Biochemist: The target is a (2Fe-2S) ferredoxin domain-containing protein from Myxococcota, possibly just one domain of it: MPRRHLFVCTNPRASGKPACGPRGGDALAAAVQNLLIARGATDVLVTTCGCLGPCFDGPNAVVYPDAIWYAALEVSDAAGLVEHLIDGTPLAAKIADAPGTGSGS

The starting binder is a nanobody, numbered sequentially along its chain: QVKLEESGGGLVQAGRSLRLSCAASEHFSNITLMGWFRQAPGKERESVAVILWSTGKTSYADSVKGRFTISRDNAKKTLYLQMNSLKPEDTAVYYCAAKGEYYPYRFSWGQGTQVTVSS

Modelled complex:
Amino acid sequence: MPRRHLFVCTNPRASGKPACGPRGGDALAAAVQNLLIARGATDVLVTTCGCLGPCFDGPNAVVYPDAIWYAALEVSDAAGLVEHLIDGTPLAAKIADAPGTGSGS
Amino acid sequence: QVKLEESGGGLVQAGRSLRLSCAASEHFSNITLMGWFRQAPGKERESVAVILWSTGKTSYADSVKGRFTISRDNAKKTLYLQMNSLKPEDTAVYYCAAKGEYYPYRFSWGQGTQVTVSS
Repeated sequence: MPRRHLFVCTNPRASGKPACGPRGGDALAAAVQNLLIARGATDVLVTTCGCLGPCFDGPNAVVYPDAIWYAALEVSDAAGLVEHLIDGTPLAAKIADAPGTGSGS
Repeated sequence: QVKLEESGGGLVQAGRSLRLSCAASEHFSNITLMGWFRQAPGKERESVAVILWSTGKTSYADSVKGRFTISRDNAKKTLYLQMNSLKPEDTAVYYCAAKGEYYPYRFSWGQGTQVTVSS
């Protein structure tokens, strides 16, 4: 089992803004994977997947086993996610708060 | 339910220091992450500093790096924020927040403590 595993939502409609251009989830996952390869990290994983359940503002992701959910991710966040995967350092600015508490929160 | 109690806020001159404390009730089991957030009038709440409980690793907003230090006392379930070299732009209500294994998707929030930095 990997030390940590990032799951990135690549569903184009996960954010609830269908009029926006394509979601960046695939680009984000690819950026993370490229950084892991460059760092020689072999004990952590990135997996793309469909909808992760309740949708935050997307792109969404979660790191296990820490169970830290991220929202409103951009490709530029890839380095911070890699630090969480390798070192366990959370990317504080992007940590999600539960989407099921109502509109806008 | 779970309670978080902040203390240590107040009015201080720019350049001075404050130390915030946050005590989690003993019923807040299996903390996964705790942190400090702040909200200035008319602005959105933003993260200031967080600590991932399992690793002890910390993350800071760029605007506070080198000036603020988050720390914890695991036995007391208490979180601290040492705020040095305070600036007027640090003026905000500061909130303690925590996540536990039982409710991993949402933060539990304290009531907030006002920090006001005068020039």

Where do they meet?

Structural biologist: The site includes the target's D66 and neighbouring strand, A67 to W69, plus helical D87 and the loop after it. The nanobody's CDR2 covers target D87 to A92, CDR1 meets I68 and I95, and CDR3 reaches W69 and I95 to A98. Every structure and outcome here is computed, not measured.

Biochemist: Trial 1 makes K57I in CDR2 and P104V in CDR3. What happens?

Structural biologist: It comes out far behind in the prediction, with no reliable placement on the target. Binder K57 lay against target D87, G88 and T89, forming a salt bridge with D87 that isoleucine cannot make. That may matter more than P104, which only grazed target A67 and W69.

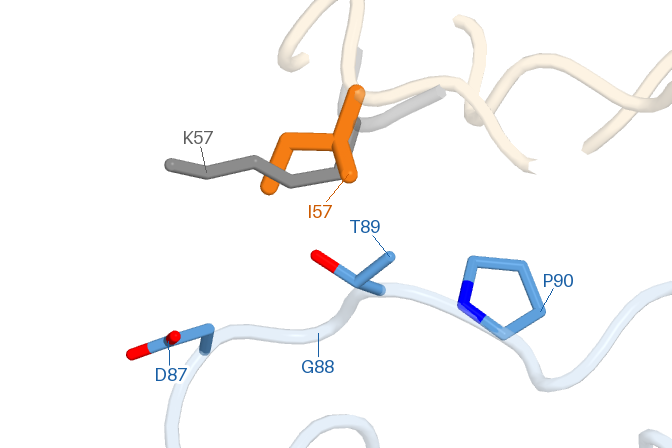
K57I beside target D87, G88 and T89, with the old side chain gray, the new one orange and target residues blue. Here and below, any dashes link polar atoms that lie close in one sampled model; the description keeps to bonds found in a majority of the models.

Biochemist: Trial 2 pairs L33Y in CDR1 with K57P.

Structural biologist: Computed binding drops sharply, and no credible complex forms. Binder L33 rested on target I68 and I95, where tyrosine may be too bulky. Proline removes the charge at 57 and constrains the backbone, so either change could be responsible.

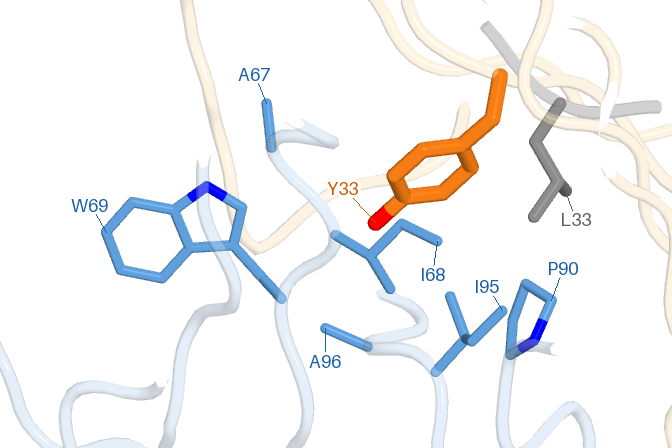
L33Y with target I68, P90 and I95.

Biochemist: What about L33Q, K57H and S59L in trial 3?

Structural biologist: They are predicted to be strongly deleterious, leaving the binding mode unresolved. Glutamine puts a polar group by the target's isoleucines, histidine is shorter than lysine and mostly neutral, and leucine lacks the hydroxyl of CDR2's S59, which hydrogen-bonded to the backbone of target P90.

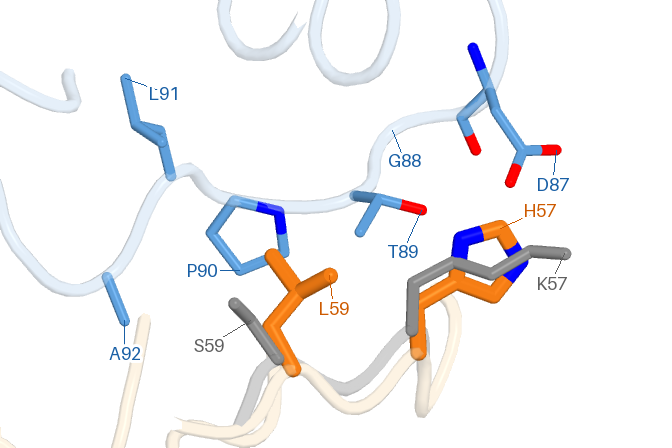
S59L and K57H near target D87 and P90, with the variant laid onto the earlier design's pose.

Biochemist: Trial 4 changes CDR3 with G100D and R106S.

Structural biologist: The modelled interface improves, and this becomes the current lead. Binder R106 only brushed target D97 and A98, whereas serine sits against P99. Position 100 makes no consistent contact before or after. A smaller residue at 106 may let the loop settle, but neither change is tested alone.

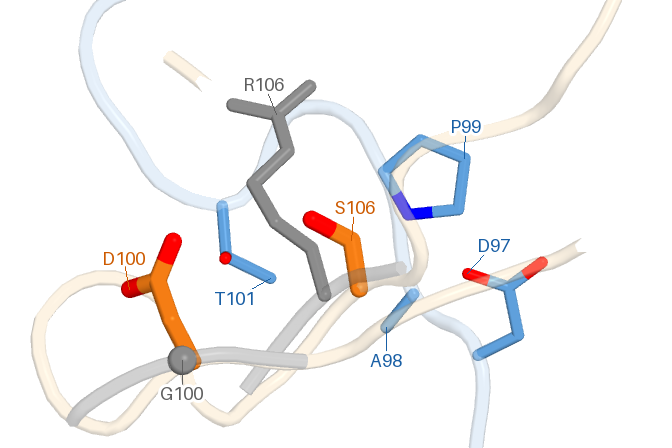
R106S and G100D with target D97, A98 and P99.

Biochemist: Trial 5 brings L52Q and S59G in CDR2, and Y105H in CDR3.

Structural biologist: It underperforms badly in silico, with no dependable pose. Binder L52 nestled among target D66, I68, H84, G88 and P90, and Y105 leaned on P54, F56 and W69. Both replacements are more polar, probably a poor match for those largely greasy surfaces, and glycine gives up the hydroxyl at 59.

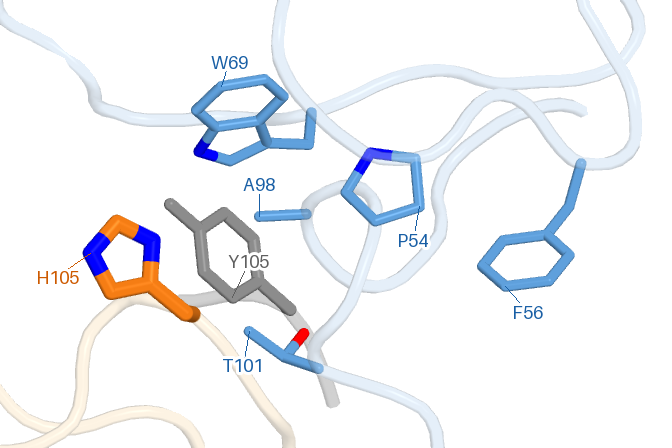
Y105H with target P54, F56 and W69.

Biochemist: How do T58V, S59I and S106P fare in trial 6?

Structural biologist: Far behind the current lead in the prediction, which cannot place the binder convincingly. Binder T58 only skimmed target T89. Isoleucine at 59 cannot supply serine's hydrogen bond, and proline may distort CDR3 where S106 met target P99.

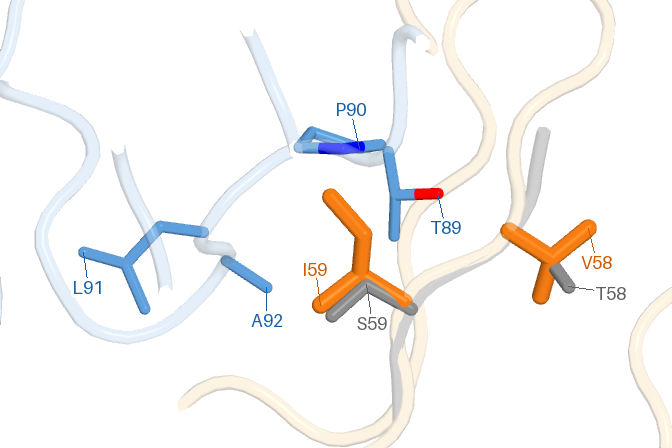
S59I and T58V near target T89 and P90, with the variant laid onto the earlier design's pose.

Biochemist: Trial 7 is L52M with Y105F.

Structural biologist: Computed binding goes up, and both changes enter the current lead. Binder M52 retains target D66, I68 and P90 but leaves H84 and G88. F105 keeps tyrosine's contacts with target P54, F56 and W69, and the backbone hydrogen bond to A98. Binder S54 and T55 actually lose hydrogen bonds to target D66 and G88, so the contacts don't explain the gain.

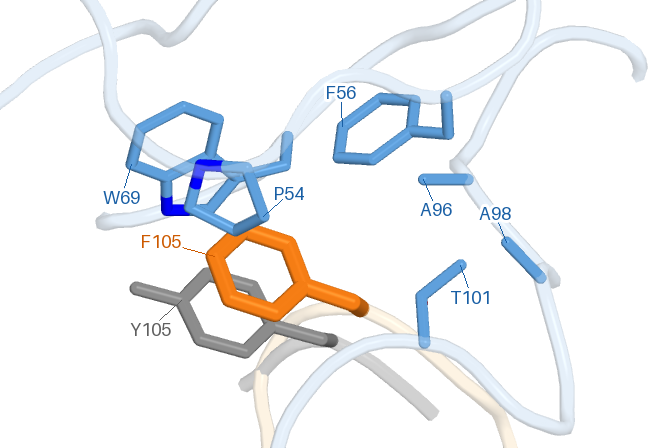
Y105F with target P54, F56, W69 and A98.

Biochemist: Trial 8 combines T32I in CDR1 with the reversion F105Y.

Structural biologist: The modelled interface deteriorates markedly. Binder residue 32 stays peripheral, near target D66 and I68. Y105 holds on to target A98 but leaves P54, F56 and W69. Elsewhere, binder L33 loses target I95, and K99 switches its hydrogen bond from the backbone of target A96 to that of A67. Earlier leads accommodated tyrosine, so any penalty probably depends on context.

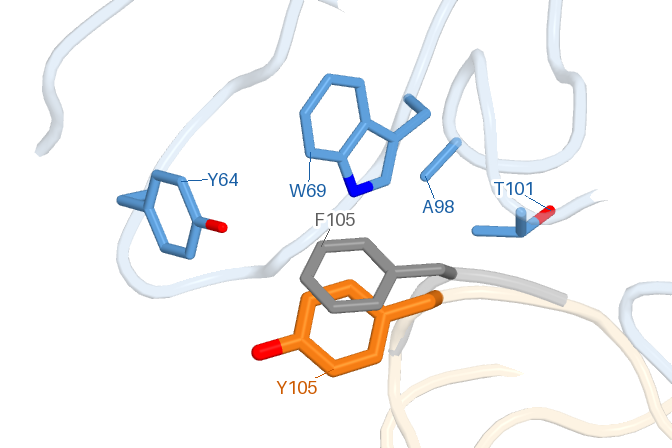
F105Y near target W69 and A98, with the old binder laid onto the new pose.

Biochemist: And T32I, Y103N and F105Y in trial 9?

Structural biologist: That set also comes out far behind in the prediction. CDR3 position 103 has no stable contact with either side chain, and I32 remains marginal. Binder Y105 again leaves target P54, F56 and W69, and L33 loses I95. Adding asparagine evidently doesn't rescue the other two changes.

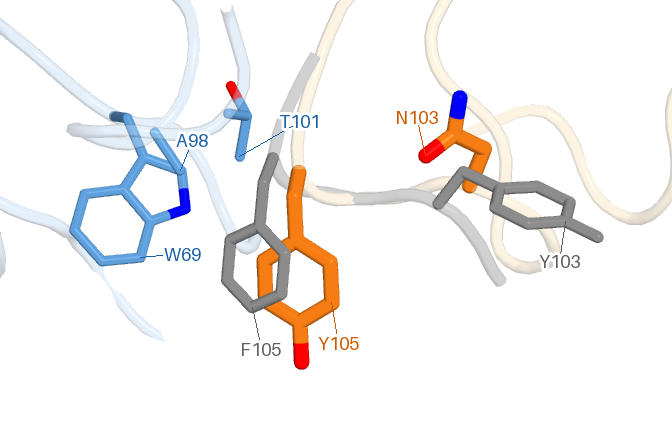
F105Y and Y103N near target W69 and A98, with the old binder laid onto the new pose.

Biochemist: Trial 10 tries T32I, L33V and T58S.

Structural biologist: It outperforms the current lead in silico and replaces it. Binder I32 and S58 stay at the fringe. V33 keeps target I68 but releases P90 and I95. Framework F37 now reaches target I95, and binder S47 and S59 gain hydrogen bonds to the backbone of target A92, although CDR3 loses contact with W69. Perhaps the smaller valine lets the framework approach. I32 is tolerated here, which casts suspicion on F105Y in the previous two trials.

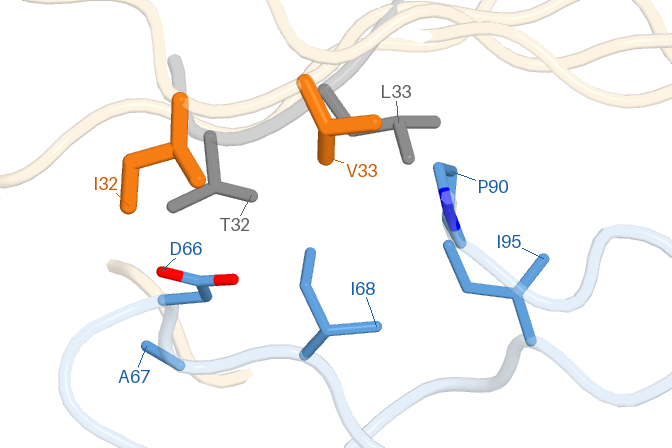
L33V and T32I with target D66, I68, P90 and I95.

Biochemist: Trial 11 introduces S59W, S106N and F107Y.

Structural biologist: Computed binding goes down. Binder W59 spreads over target T89, P90 and A92, but serine's hydrogen bonds vanish, as do the framework contacts of F37 and S47. In CDR3, N106 touches target D97 as serine did, and Y107 retains I95 and the backbone bond to D97. That suggests tryptophan's added surface doesn't repay what is lost.

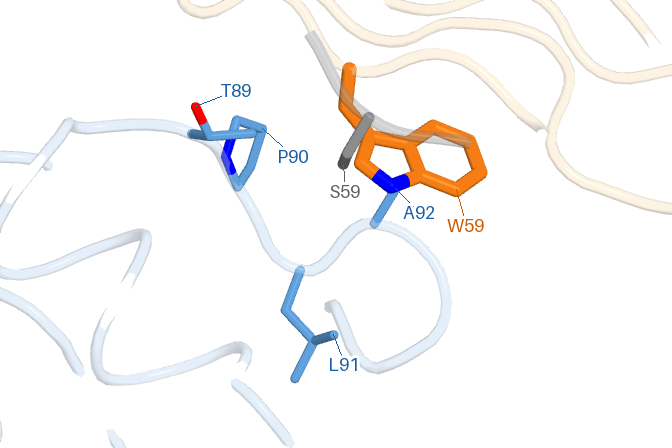
S59W with target T89, P90 and A92.

Biochemist: What do S58Q and CDR3's K99M do in trial 12?

Structural biologist: They are predicted to be highly deleterious, and the nanobody docks differently. Binder K99 hydrogen-bonded to the backbone of target A67, which methionine's side chain cannot mimic. M99 instead meets target A31, N34 and L35, outside the site, while Q58 loses the faint contact with T89. The lysine may help fix the orientation.

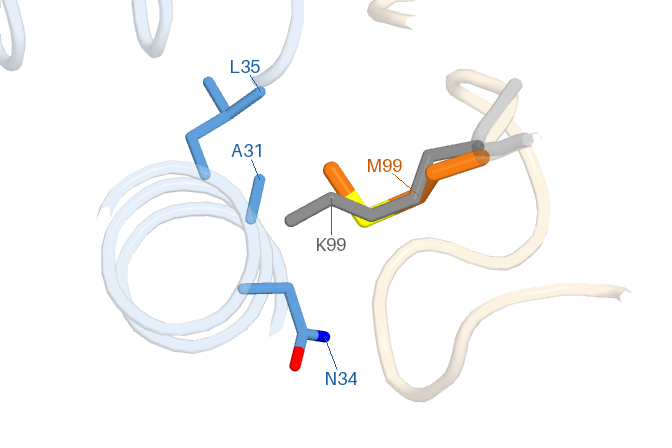
K99M with target A31, N34 and L35, with the old binder laid onto the new pose.

Biochemist: Trial 13 has I32V, K57T and S59R.

Structural biologist: It falls far behind in the prediction, without a trustworthy pose. Trimming peripheral I32 looks mild, but threonine forfeits the salt bridge to target D87, and arginine probably crowds the spot where serine bonded to P90 and A92. A positive charge at 59 doesn't appear to substitute for one at 57.

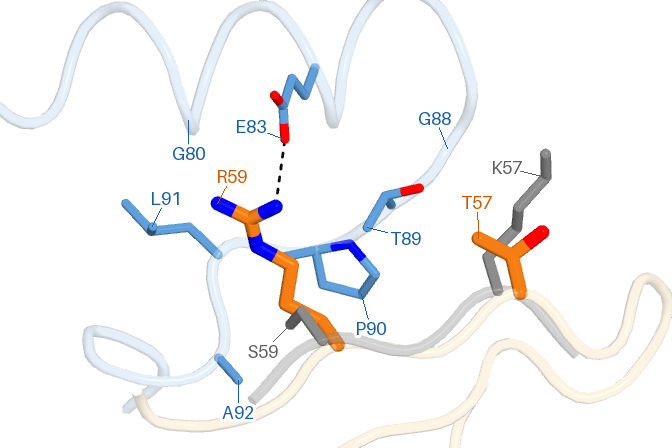
S59R and K57T with target G88, T89, P90 and A92.

Biochemist: Trial 14 uses I32V, S59Y and Y103F.

Structural biologist: Computed binding falls steeply, and no clear binding mode emerges. Binder residues 32 and 103 made only glancing contacts, the latter with target T101, so I suspect S59Y. Tyrosine's hydroxyl probably sits too far out to replace serine's against the target backbone.

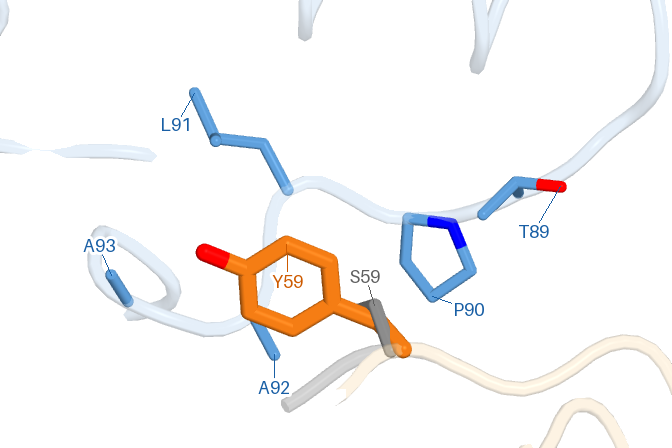
S59Y with target T89, P90 and A92.

Biochemist: And I32L, S59A and Y103P in trial 15?

Structural biologist: The modelled interface deteriorates greatly. Binder A59 still touches target P90 but makes neither of serine's hydrogen bonds, suggesting that small size isn't enough. L32 stays marginal, P103 loses its slight contact with target T101, and F105 loses its backbone bond to T101, so proline may share the blame. Binder F37 also leaves target I95.

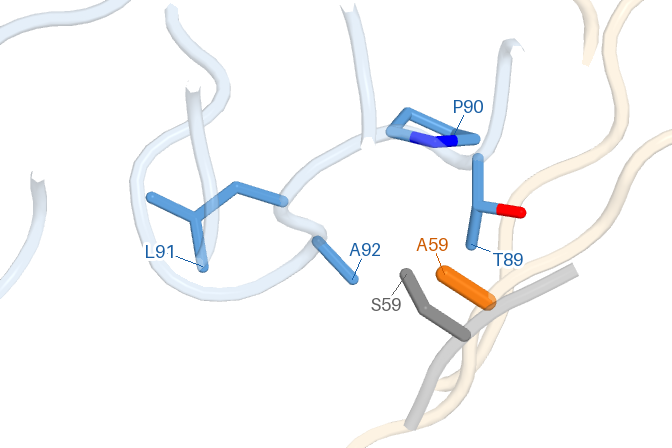
S59A with target P90 and A92.

Biochemist: Trial 16 restores two leucines, V33L and M52L.

Structural biologist: It underperforms the current lead in silico. Binder L33 adds target P90, L52 adds G88, and T55 regains its hydrogen bond to G88, but F37 loses I95. The framework's hold on that isoleucine may be worth more than the additions.

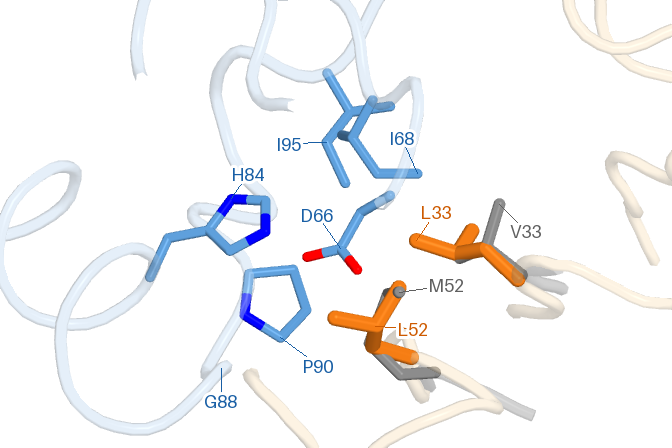
M52L and V33L with target I68, G88, P90 and I95.

Biochemist: Trial 17 makes K57M and P104M.

Structural biologist: The pair is predicted to be strongly deleterious. Binder M57 touches target T89 but loses G88 and the salt bridge to D87. Methionine is long and flexible like lysine, so charge seems to be what is missing. However, M104, now against target A67, could also disturb CDR3, where F105 loses its bond to target T101.

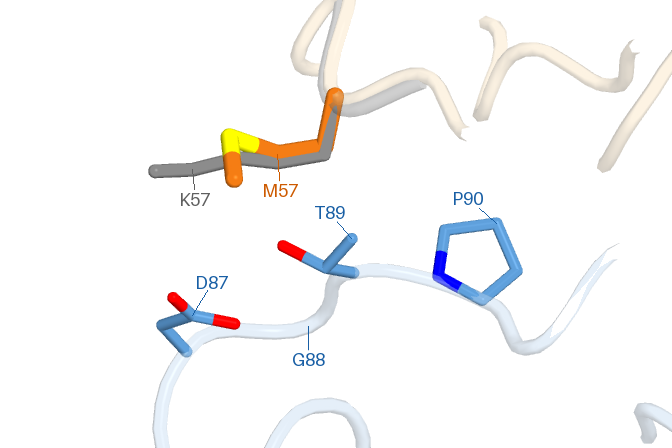
K57M with target D87, G88 and T89.

Biochemist: Trial 18 joins M52L with K99R.

Structural biologist: Computed binding goes down. Binder R99 keeps the hydrogen bond to target A67, adds one to A96 and forms a salt bridge with D97, while L52 regains G88. These richer contacts don't explain the decline. M52L is shared with trial 16, hinting that methionine fits better, though it is never isolated.

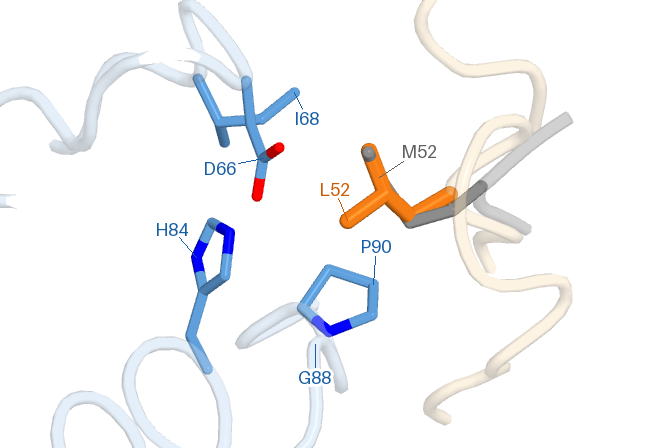
M52L with target D66, I68, G88 and P90.

Biochemist: Which design is best overall?

Structural biologist: The one from trial 10, carrying T32I, L33V, L52M, T58S, G100D, Y105F and R106S. It comes out far ahead of the start in the prediction, with moderate confidence in its interface: QVKLEESGGGLVQAGRSLRLSCAASEHFSNIIVMGWFRQAPGKERESVAVIMWSTGKSSYADSVKGRFTISRDNAKKTLYLQMNSLKPEDTAVYYCAAKDEYYPFSFSWGQGTQVTVSS

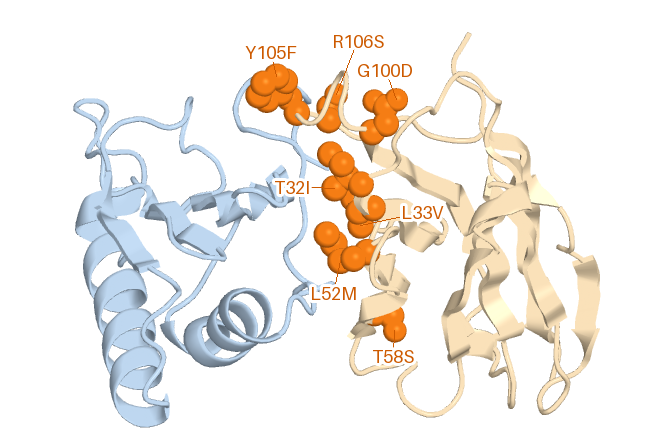
The whole final complex, with the target pale blue, the binder pale orange and side chains that differ from the start as orange spheres.

Biochemist: So what does this target want from a binder?

Structural biologist: The predictions favor hydrophobic cover for target I68, P90 and I95, supplied by a compact V33, a flexible M52, and F37, V50 and F107. Around it they favor well-placed polar groups: binder K57 for target D87, S59 for the backbone of P90 and A92, S47 for that of A92, and K99 for that of A67. In CDR3 they favor F105 and F107 making backbone hydrogen bonds to target A98 and D97, with a small serine between them.

They disfavor losing the charge at 57 or 99, replacing serine at 59, putting bulky or polar residues at 33, and returning to tyrosine at 105 alongside M52. Every trial combines changes, so these preferences are inferences, and extra contacts alone don't guarantee better predicted binding.